# Side-chain replacements in a minibinder against Lar

The target is the bacterial restriction alleviation protein Lar, or possibly one domain of it. Its binding site combines helices rich in lysine and arginine with loops that carry aromatic side chains and a glutamate.

Target sequence: MSAPAKKTPWNPSRKAMARVSNPLPAPEQCPYCGGPVQIVNNGEIYGRVYGEWPWAYLCRPCDAYVGMHPFTHIPLGTLADRETREARKSAKAPFEALHRSRLMDRDTAYRLLAERLGIPQAECHFGWFDPDLCARAKQAAESILREYLP

Starting binder, a helical design of 92 residues: NEMARRVRAAYREIVDHIREHFPGDYDEIMRFLRKLIRKLRAGGHTEEDRHDLVDDFFEEFFGDGPVIDPAALILYLLFHQLVSLRMELAAQ

The predicted pose of the binder on its target:
Amino acid sequence: MSAPAKKTPWNPSRKAMARVSNPLPAPEQCPYCGGPVQIVNNGEIYGRVYGEWPWAYLCRPCDAYVGMHPFTHIPLGTLADRETREARKSAKAPFEALHRSRLMDRDTAYRLLAERLGIPQAECHFGWFDPDLCARAKQAAESILREYLP
Amino acid sequence: NEMARRVRAAYREIVDHIREHFPGDYDEIMRFLRKLIRKLRAGGHTEEDRHDLVDDFFEEFFGDGPVIDPAALILYLLFHQLVSLRMELAAQ
């Protein structure tokens, strides 16, 4: 019996693949320029290779990238350029305050945010949001914070 | 030995990364790291079970942080690397 083949994005872990709820398809075309998206080593993005699963999707002209769920080829979110990445980070900050200030648990925070955005909770992932939805999410999270703070 | 050195280096890298990027969360993330090490030493579970522990912690503590924050993604990948190296050491 031969040694087990090393897992790669082209031969991913079946167990890891099955654990991802509501998986996004692998990006084949960049949503910004329409060009090809390549699988790259994360050293190209971060200047140094990190971790056991150092793979990401990248569109070089747009500087748009997204990592993968470990041991899968499933993207962690949609391919994101610098503007989108900054918008997501900015929008998530007030949302995280809901949980970290012990106002509510994380599942409740996502449920309330999804209600305010008018989307299903299963689609309420900051890694899926474009900049416009990020702006709405930021405002909604700030509003929830104001409602729950004394 | 070589594997033991790699495991120690991986552990040190995680601790340094937490200090640099998540200083306000240091105690809670370190609590998980210590729990993970205890479970890795205890045996009786598959490597996949240990990777699942990492996934569960990151889901609960960071949510979609790894997709948004490079520091969170790097930490996530470093934790998985530690599991793989530690399990390989235990198999020797």

All structures and changes in binding described here are predicted by computation, and none is measured. Each variant is made from, and compared with, the current lead, meaning the best design so far. Target residues are labelled as such, and all others belong to the binder.

## Variant 1

What happens on changing phenylalanine 61 to lysine, in helix 3?

Prediction: Computed binding is about the same. Phe61 rests against target Arg100, and its backbone hydrogen-bonds to target Arg106. Lysine keeps only the backbone bond, and Asp56 loses its salt bridge to target Arg19. The ring appears dispensable, but the starting design remains the lead.

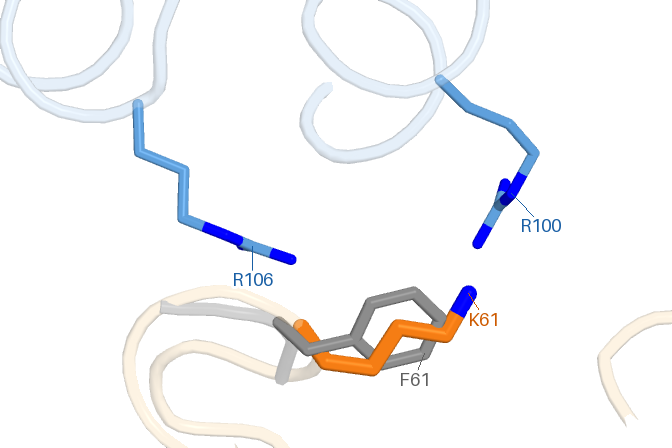
Phenylalanine 61 (gray) to lysine (orange), with target Arg100 and Arg106 in blue. In every panel, a dashed line is a polar contact in that particular model; a bond that most other predictions lack is treated as absent in the text.

## Variant 2

How does glutamate 59 to proline, also in helix 3, fare?

Prediction: Computed binding goes down sharply. Either residue only grazes target Arg106, so direct contacts do not explain the drop. Proline lacks a backbone amide hydrogen and probably distorts a helix that carries much of the interface.

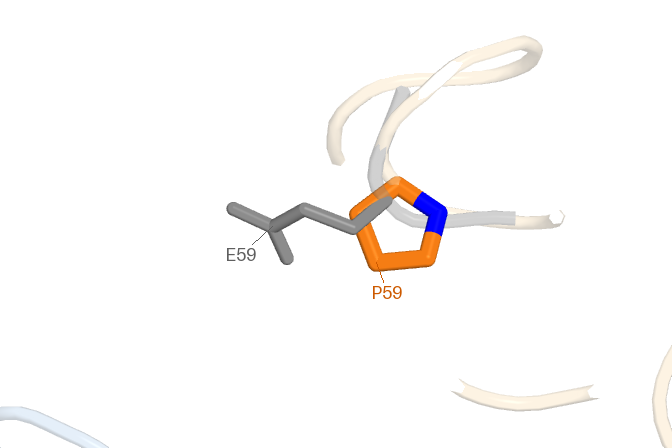
Glutamate 59 to proline, with no target residue near enough to draw.

## Variant 3

What is the effect of phenylalanine 61 to tyrosine?

Prediction: The variant scores about level with the current lead. Tyrosine keeps the old contacts and adds hydrogen bonding to target Arg100, while Leu73 settles against target Tyr46. The new bonds may merely replace bonds to water. Phe61 stays.

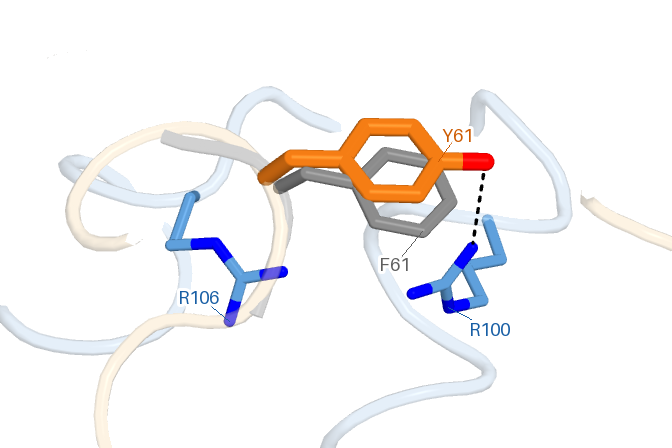
Phenylalanine 61 to tyrosine, beside target Arg100 and Arg106.

## Variant 4

Helix 5 takes two replacements, leucine 78 to glutamine and glutamate 88 to arginine. What follows?

Prediction: The pair is predicted to improve binding. Position 78 stays marginal, brushing target Tyr50 instead of target Gly51. Glu88 has no lasting target contact, whereas Arg88 forms a salt bridge with target Glu52. Offering that acid an opposite charge is a plausible cause, although neither replacement is tested alone. Both are carried forward in the new lead.

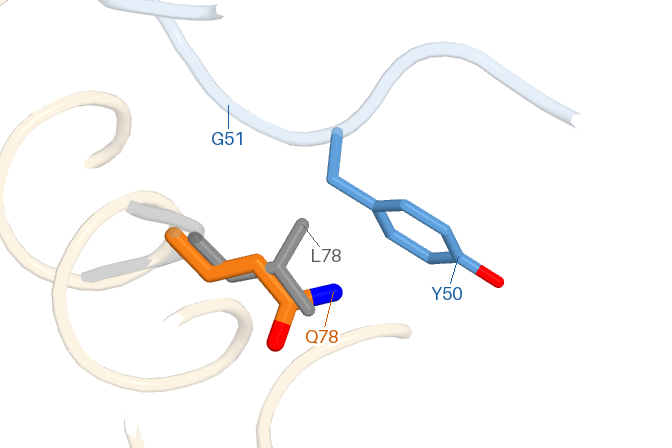
Leucine 78 to glutamine, near target Tyr50 and Gly51.

## Variant 5

How does glutamate 60 to glutamine, in helix 3, affect binding?

Prediction: The variant is expected to be a weaker binder, so Glu60 stays. Glutamine is similar in size but uncharged, and it makes the same backbone hydrogen bond to target Arg106. The contacts leave this loss unexplained.

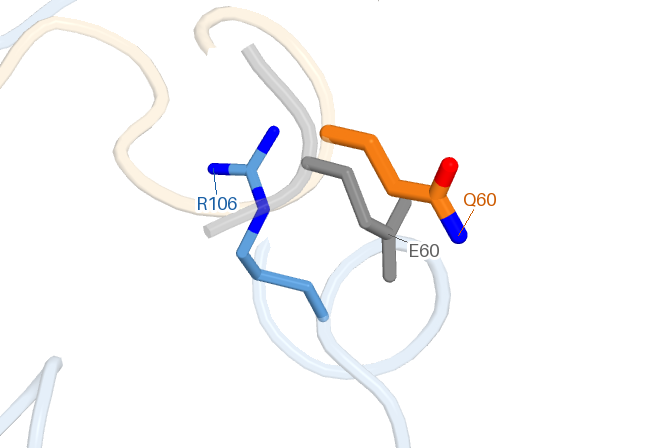
Glutamate 60 to glutamine, with target Arg106.

## Variant 6

What comes of leucine 77 to tyrosine, in helix 5?

Prediction: Computed binding goes down. Leu77 lies against target Trp53. Tyrosine instead meets target Tyr50 and Pro70 and hydrogen-bonds to the backbone of target Met68. Despite these new partners, the larger, more polar side chain may fit this hydrophobic patch less comfortably. Leucine is retained.

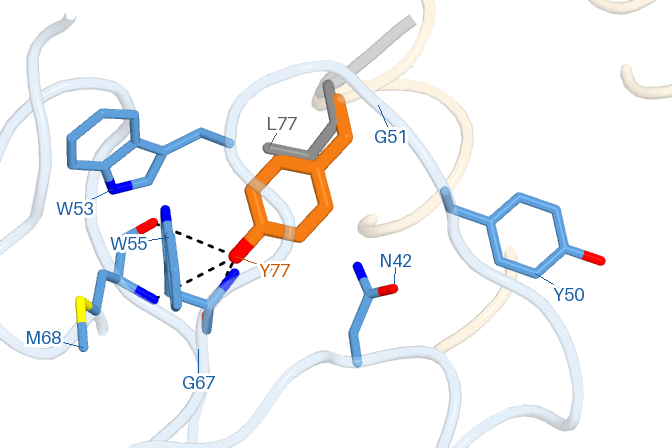
Leucine 77 to tyrosine, among target residues including Tyr50, Trp53 and Met68.

## Variant 7

What if histidine 51 to glutamate, in helix 3, accompanies arginine 88 to glutamate, in helix 5?

Prediction: The variant scores far below the current lead. Position 51 nearly loses hold of target Phe71, and position 88 gives up its salt bridge to target Glu52. His80 also leaves target Phe71, while Asp52 and Asp56 lose contacts with target Arg19. Salt bridges gained from Glu48 to target Lys15 and from Asp64 to target Lys92 do not compensate. Glutamate seems a poor partner for either an aromatic ring or another acid, but the two effects cannot be separated.

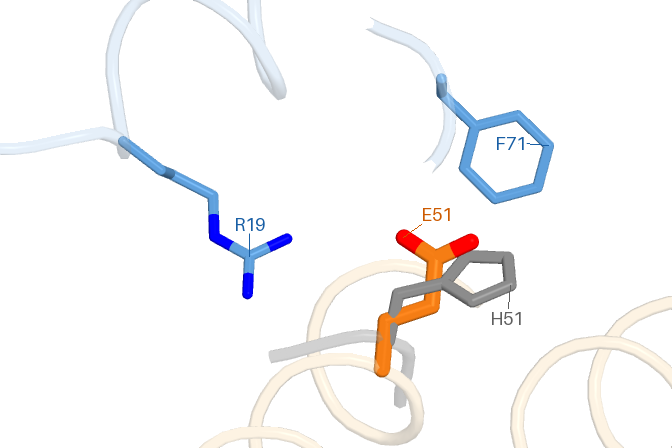
Histidine 51 to glutamate, with target Arg19 and Phe71.

## Variant 8

How do glutamate 59 to serine and phenylalanine 61 to methionine perform together in helix 3?

Prediction: Computed binding hardly moves, and neither is kept. Serine, like glutamate, only skims target Arg106. Methionine preserves the backbone bond to that arginine but drops the contacts with target Arg100, and Asp56 loses its bridge to target Arg19. As in variant 1, the ring at position 61 seems to add little.

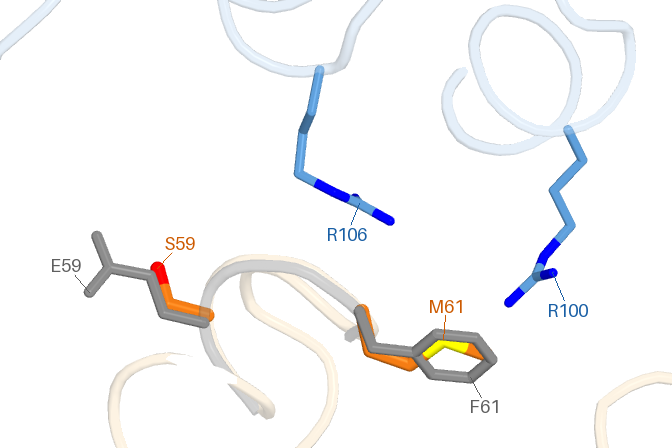
Glutamate 59 to serine and phenylalanine 61 to methionine, near target Arg100 and Arg106.

## Variant 9

What does serine 84 to lysine do in helix 5?

Prediction: It is predicted to impair binding severely. Ser84 sits lightly beside target Glu52 and Phe71. Lysine presses against that glutamate without forming a salt bridge, and Leu77 loses contact with target Trp53. The long side chain may crowd the target loop, however suitable its charge looks.

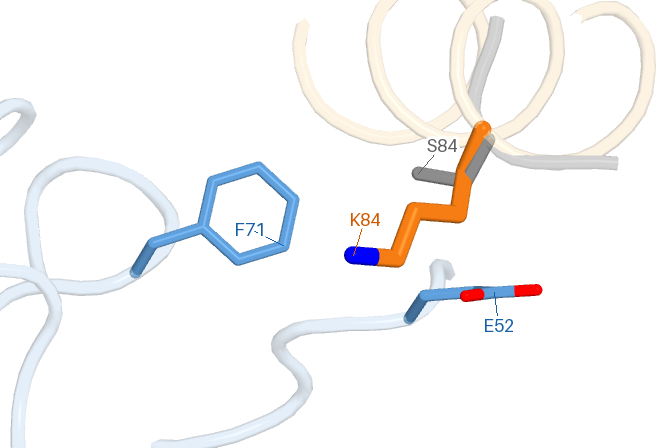
Serine 84 to lysine, beside target Glu52 and Phe71.

## Variant 10

Where does tyrosine 76 to phenylalanine, in helix 5, rank?

Prediction: It scores far below the current lead. Tyr76 leans on target Pro70, but the variant cannot be placed reliably on the target, so its contacts are unknown. Only a hydroxyl group is removed, and the original contact does not reveal why that matters.

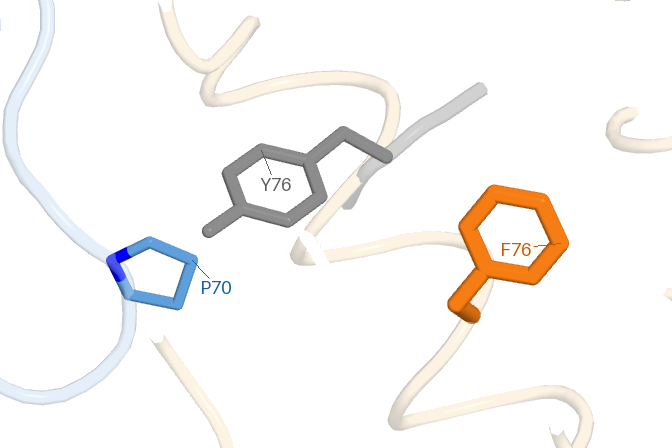
Tyrosine 76 to phenylalanine near target Pro70, with the variant overlaid on the earlier design's pose.

## Variant 11

What results from leucine 73 to histidine, in helix 5?

Prediction: Computed binding goes up, making this the current lead. Leucine scarcely reaches target Tyr46 and Leu76, whereas histidine both lies against that tyrosine and hydrogen-bonds to it. Ile74 gains contact with the same tyrosine, although Leu77 parts from target Trp53. A polar ring probably suits a partner that offers both an aromatic face and hydrogen bonding.

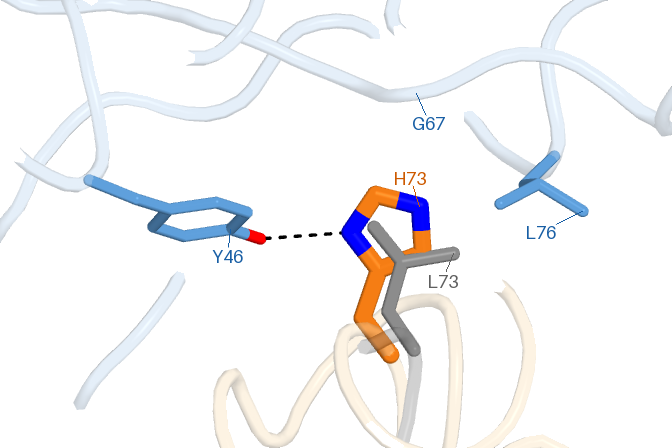
Leucine 73 to histidine, with target Tyr46, Gly67 and Leu76.

## Variant 12

How does threonine 46 to tyrosine, in a binder loop, compare?

Prediction: Computed binding is essentially unchanged. Thr46 makes only glancing contact with target Lys15, and tyrosine finds no steady partner. The position appears peripheral, and threonine stays.

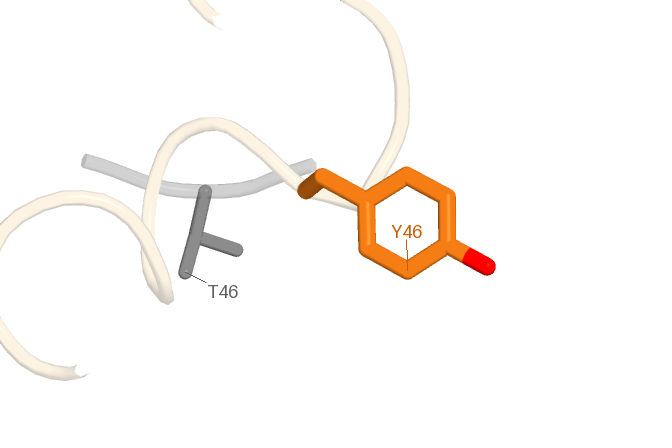
Threonine 46 to tyrosine, with the old binder overlaid on the new pose and no target residue near enough to draw.

## Variant 13

What is the outcome of valine 67 to alanine, in helix 4?

Prediction: The variant is expected to be a stronger binder and becomes the current lead. Valine touches target Leu76 and Gly127, while alanine keeps only the leucine contact. Leu77 also regains target Trp53. Trimming the branched side chain may let the binder seat better, and alanine generally favors a helix.

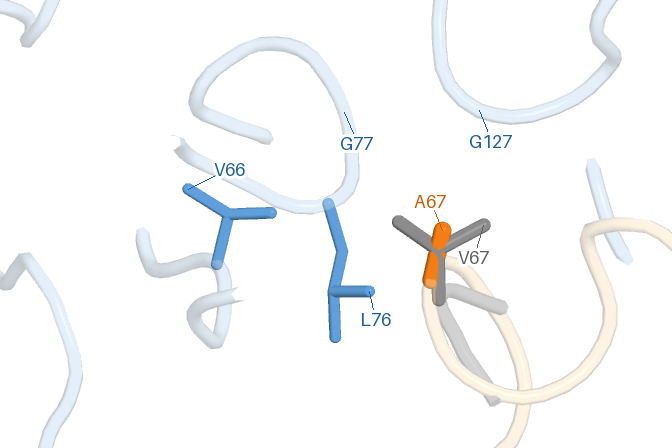
Valine 67 to alanine, among target Val66, Leu76, Gly77 and Gly127.

## Variant 14

What happens with glutamate 60 to tyrosine, in helix 3?

Prediction: It scores about even with the current lead and is not adopted. Glu60 now has both a salt bridge and a backbone hydrogen bond to target Arg106, and tyrosine retains just the latter. Since tyrosine is also uncharged, loss of charge alone is an unlikely explanation for variant 5.

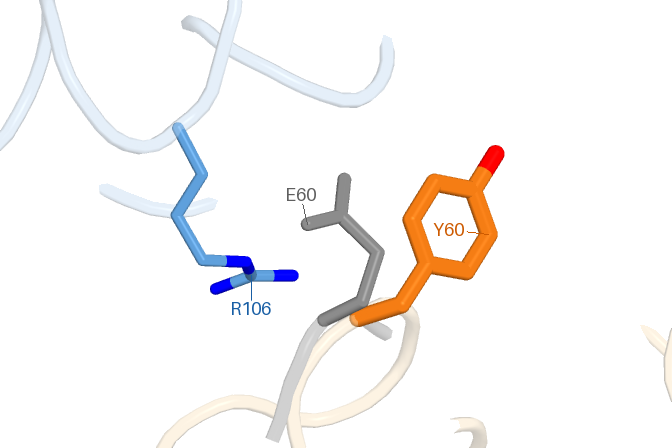
Glutamate 60 to tyrosine, beside target Arg106.

## Variant 15

How does the design respond to glutamate 59 to aspartate?

Prediction: Computed binding holds steady, and Glu59 stays. Its backbone hydrogen bond to target Arg106, present in this lead, fades to a slight touch with aspartate. Tolerance of both aspartate and serine supports the idea that proline's penalty arises from backbone shape.

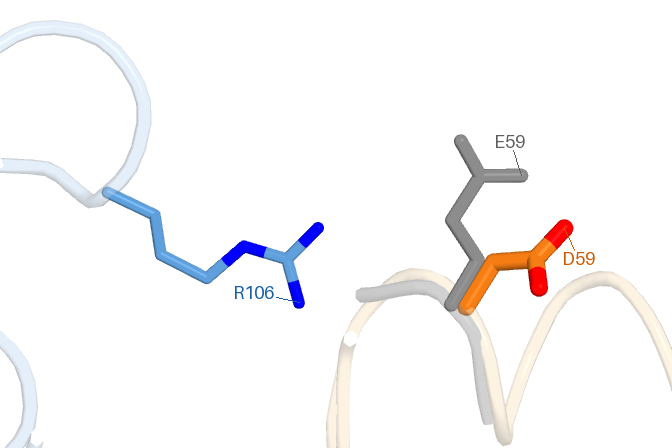
Glutamate 59 to aspartate, near target Arg106.

## Variant 16

What follows from histidine 80 to phenylalanine, in helix 5?

Prediction: The replacement is predicted to impair binding. Both rings sit against target Pro70 and Phe71, but contacts shift along helix 3. Arg50 gains target Glu52 and Phe71, and His51 meets target Arg19, while that arginine loses its packing with Asp52 and its salt bridge with Asp56. The cost may lie in this rearrangement.

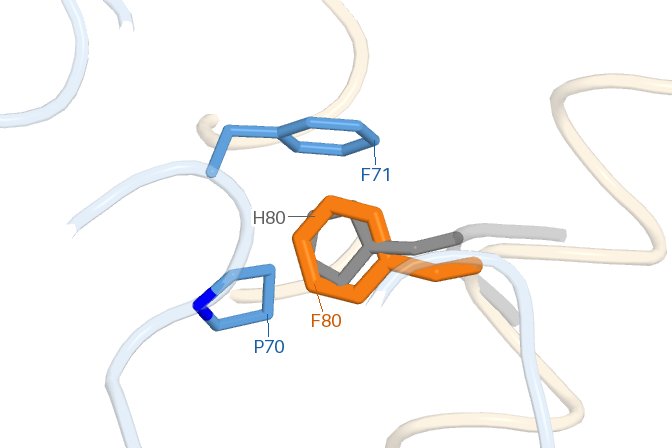
Histidine 80 to phenylalanine, with target Pro70 and Phe71.

## Variant 17

What is the effect of aspartate 49 to glycine, in helix 3?

Prediction: The variant is expected to bind about as well as the current lead, which stands. The salt bridge from Asp49 to target Lys15 disappears with nothing in its place. Glu48 and Asp52 also engage that lysine, which may make the bridge redundant.

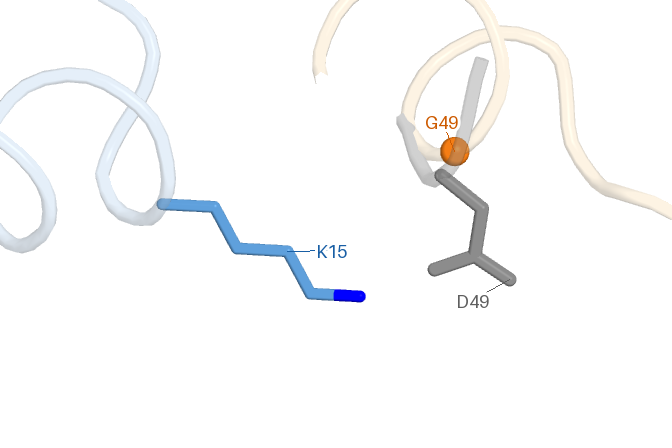
Aspartate 49 to glycine, beside target Lys15.

## Variant 18

How does arginine 6 to glutamate, in helix 1, combine with aspartate 64 to isoleucine, in helix 4?

Prediction: Computed binding goes down steeply. Position 6 loses a faint contact with target Glu52. Isoleucine still touches target Lys92 and Phe126, but lacks aspartate's salt bridge to the former, its hydrogen bond to the latter's backbone and its contact with target His125. Leu77 and His80 also let go of target Trp53 and Phe71, respectively. Losing Asp64 is the likelier cause, though neither replacement is isolated.

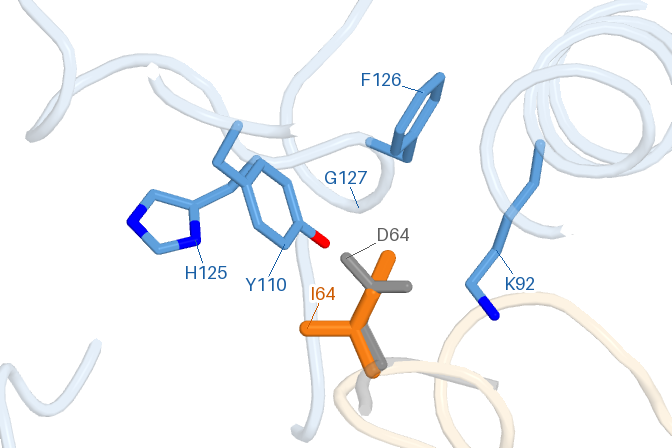
Aspartate 64 to isoleucine, among target residues including Lys92, His125 and Phe126.

## The final design and what Lar favors

The best design is variant 13, whose computed binding is far above that of the start. It carries valine 67 to alanine, leucine 73 to histidine, leucine 78 to glutamine and glutamate 88 to arginine.

Final sequence: NEMARRVRAAYREIVDHIREHFPGDYDEIMRFLRKLIRKLRAGGHTEEDRHDLVDDFFEEFFGDGPAIDPAAHILYLQFHQLVSLRMRLAAQ

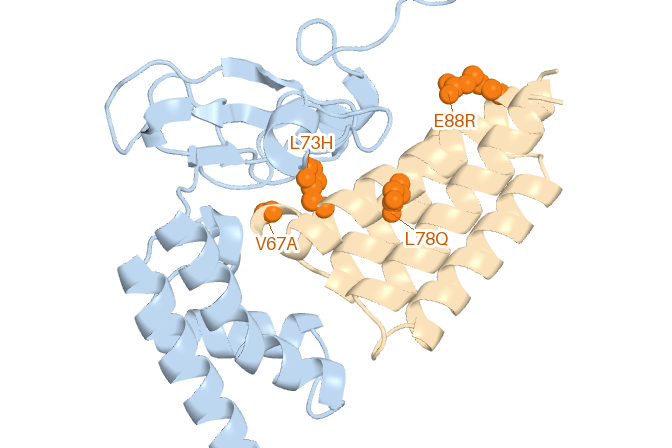
The final complex, with the target pale blue, the binder pale orange and side chains that differ from the start as orange spheres.

The predictions favor acids facing the target's basic helices. Asp52, Asp55 and Asp56 pair with target Arg19, and Asp64 links target Lys92 with the backbone of target Phe126. Nearby, Ile68 provides packing, and small alanine is preferred to valine at position 67.

Along helix 5, they favor a hydrogen-bonding ring, His73, against target Tyr46, together with Tyr76 on target Pro70 and aliphatic Leu77 by target Trp53. His80 joins His51 of helix 3 at target Phe71. Near target Glu52, the preferred arrangement is a small Ser84 and a positive Arg88, the latter supported only by paired replacements.

The predictions argue against proline at binder position 59, glutamine at 60, phenylalanine at 76 or 80, tyrosine at 77 and lysine at 84. They also disfavor glutamates at 51 and 88 together, and Glu6 with Ile64. Binder positions 46, 49 and 61 accept the replacements tried without a predicted gain.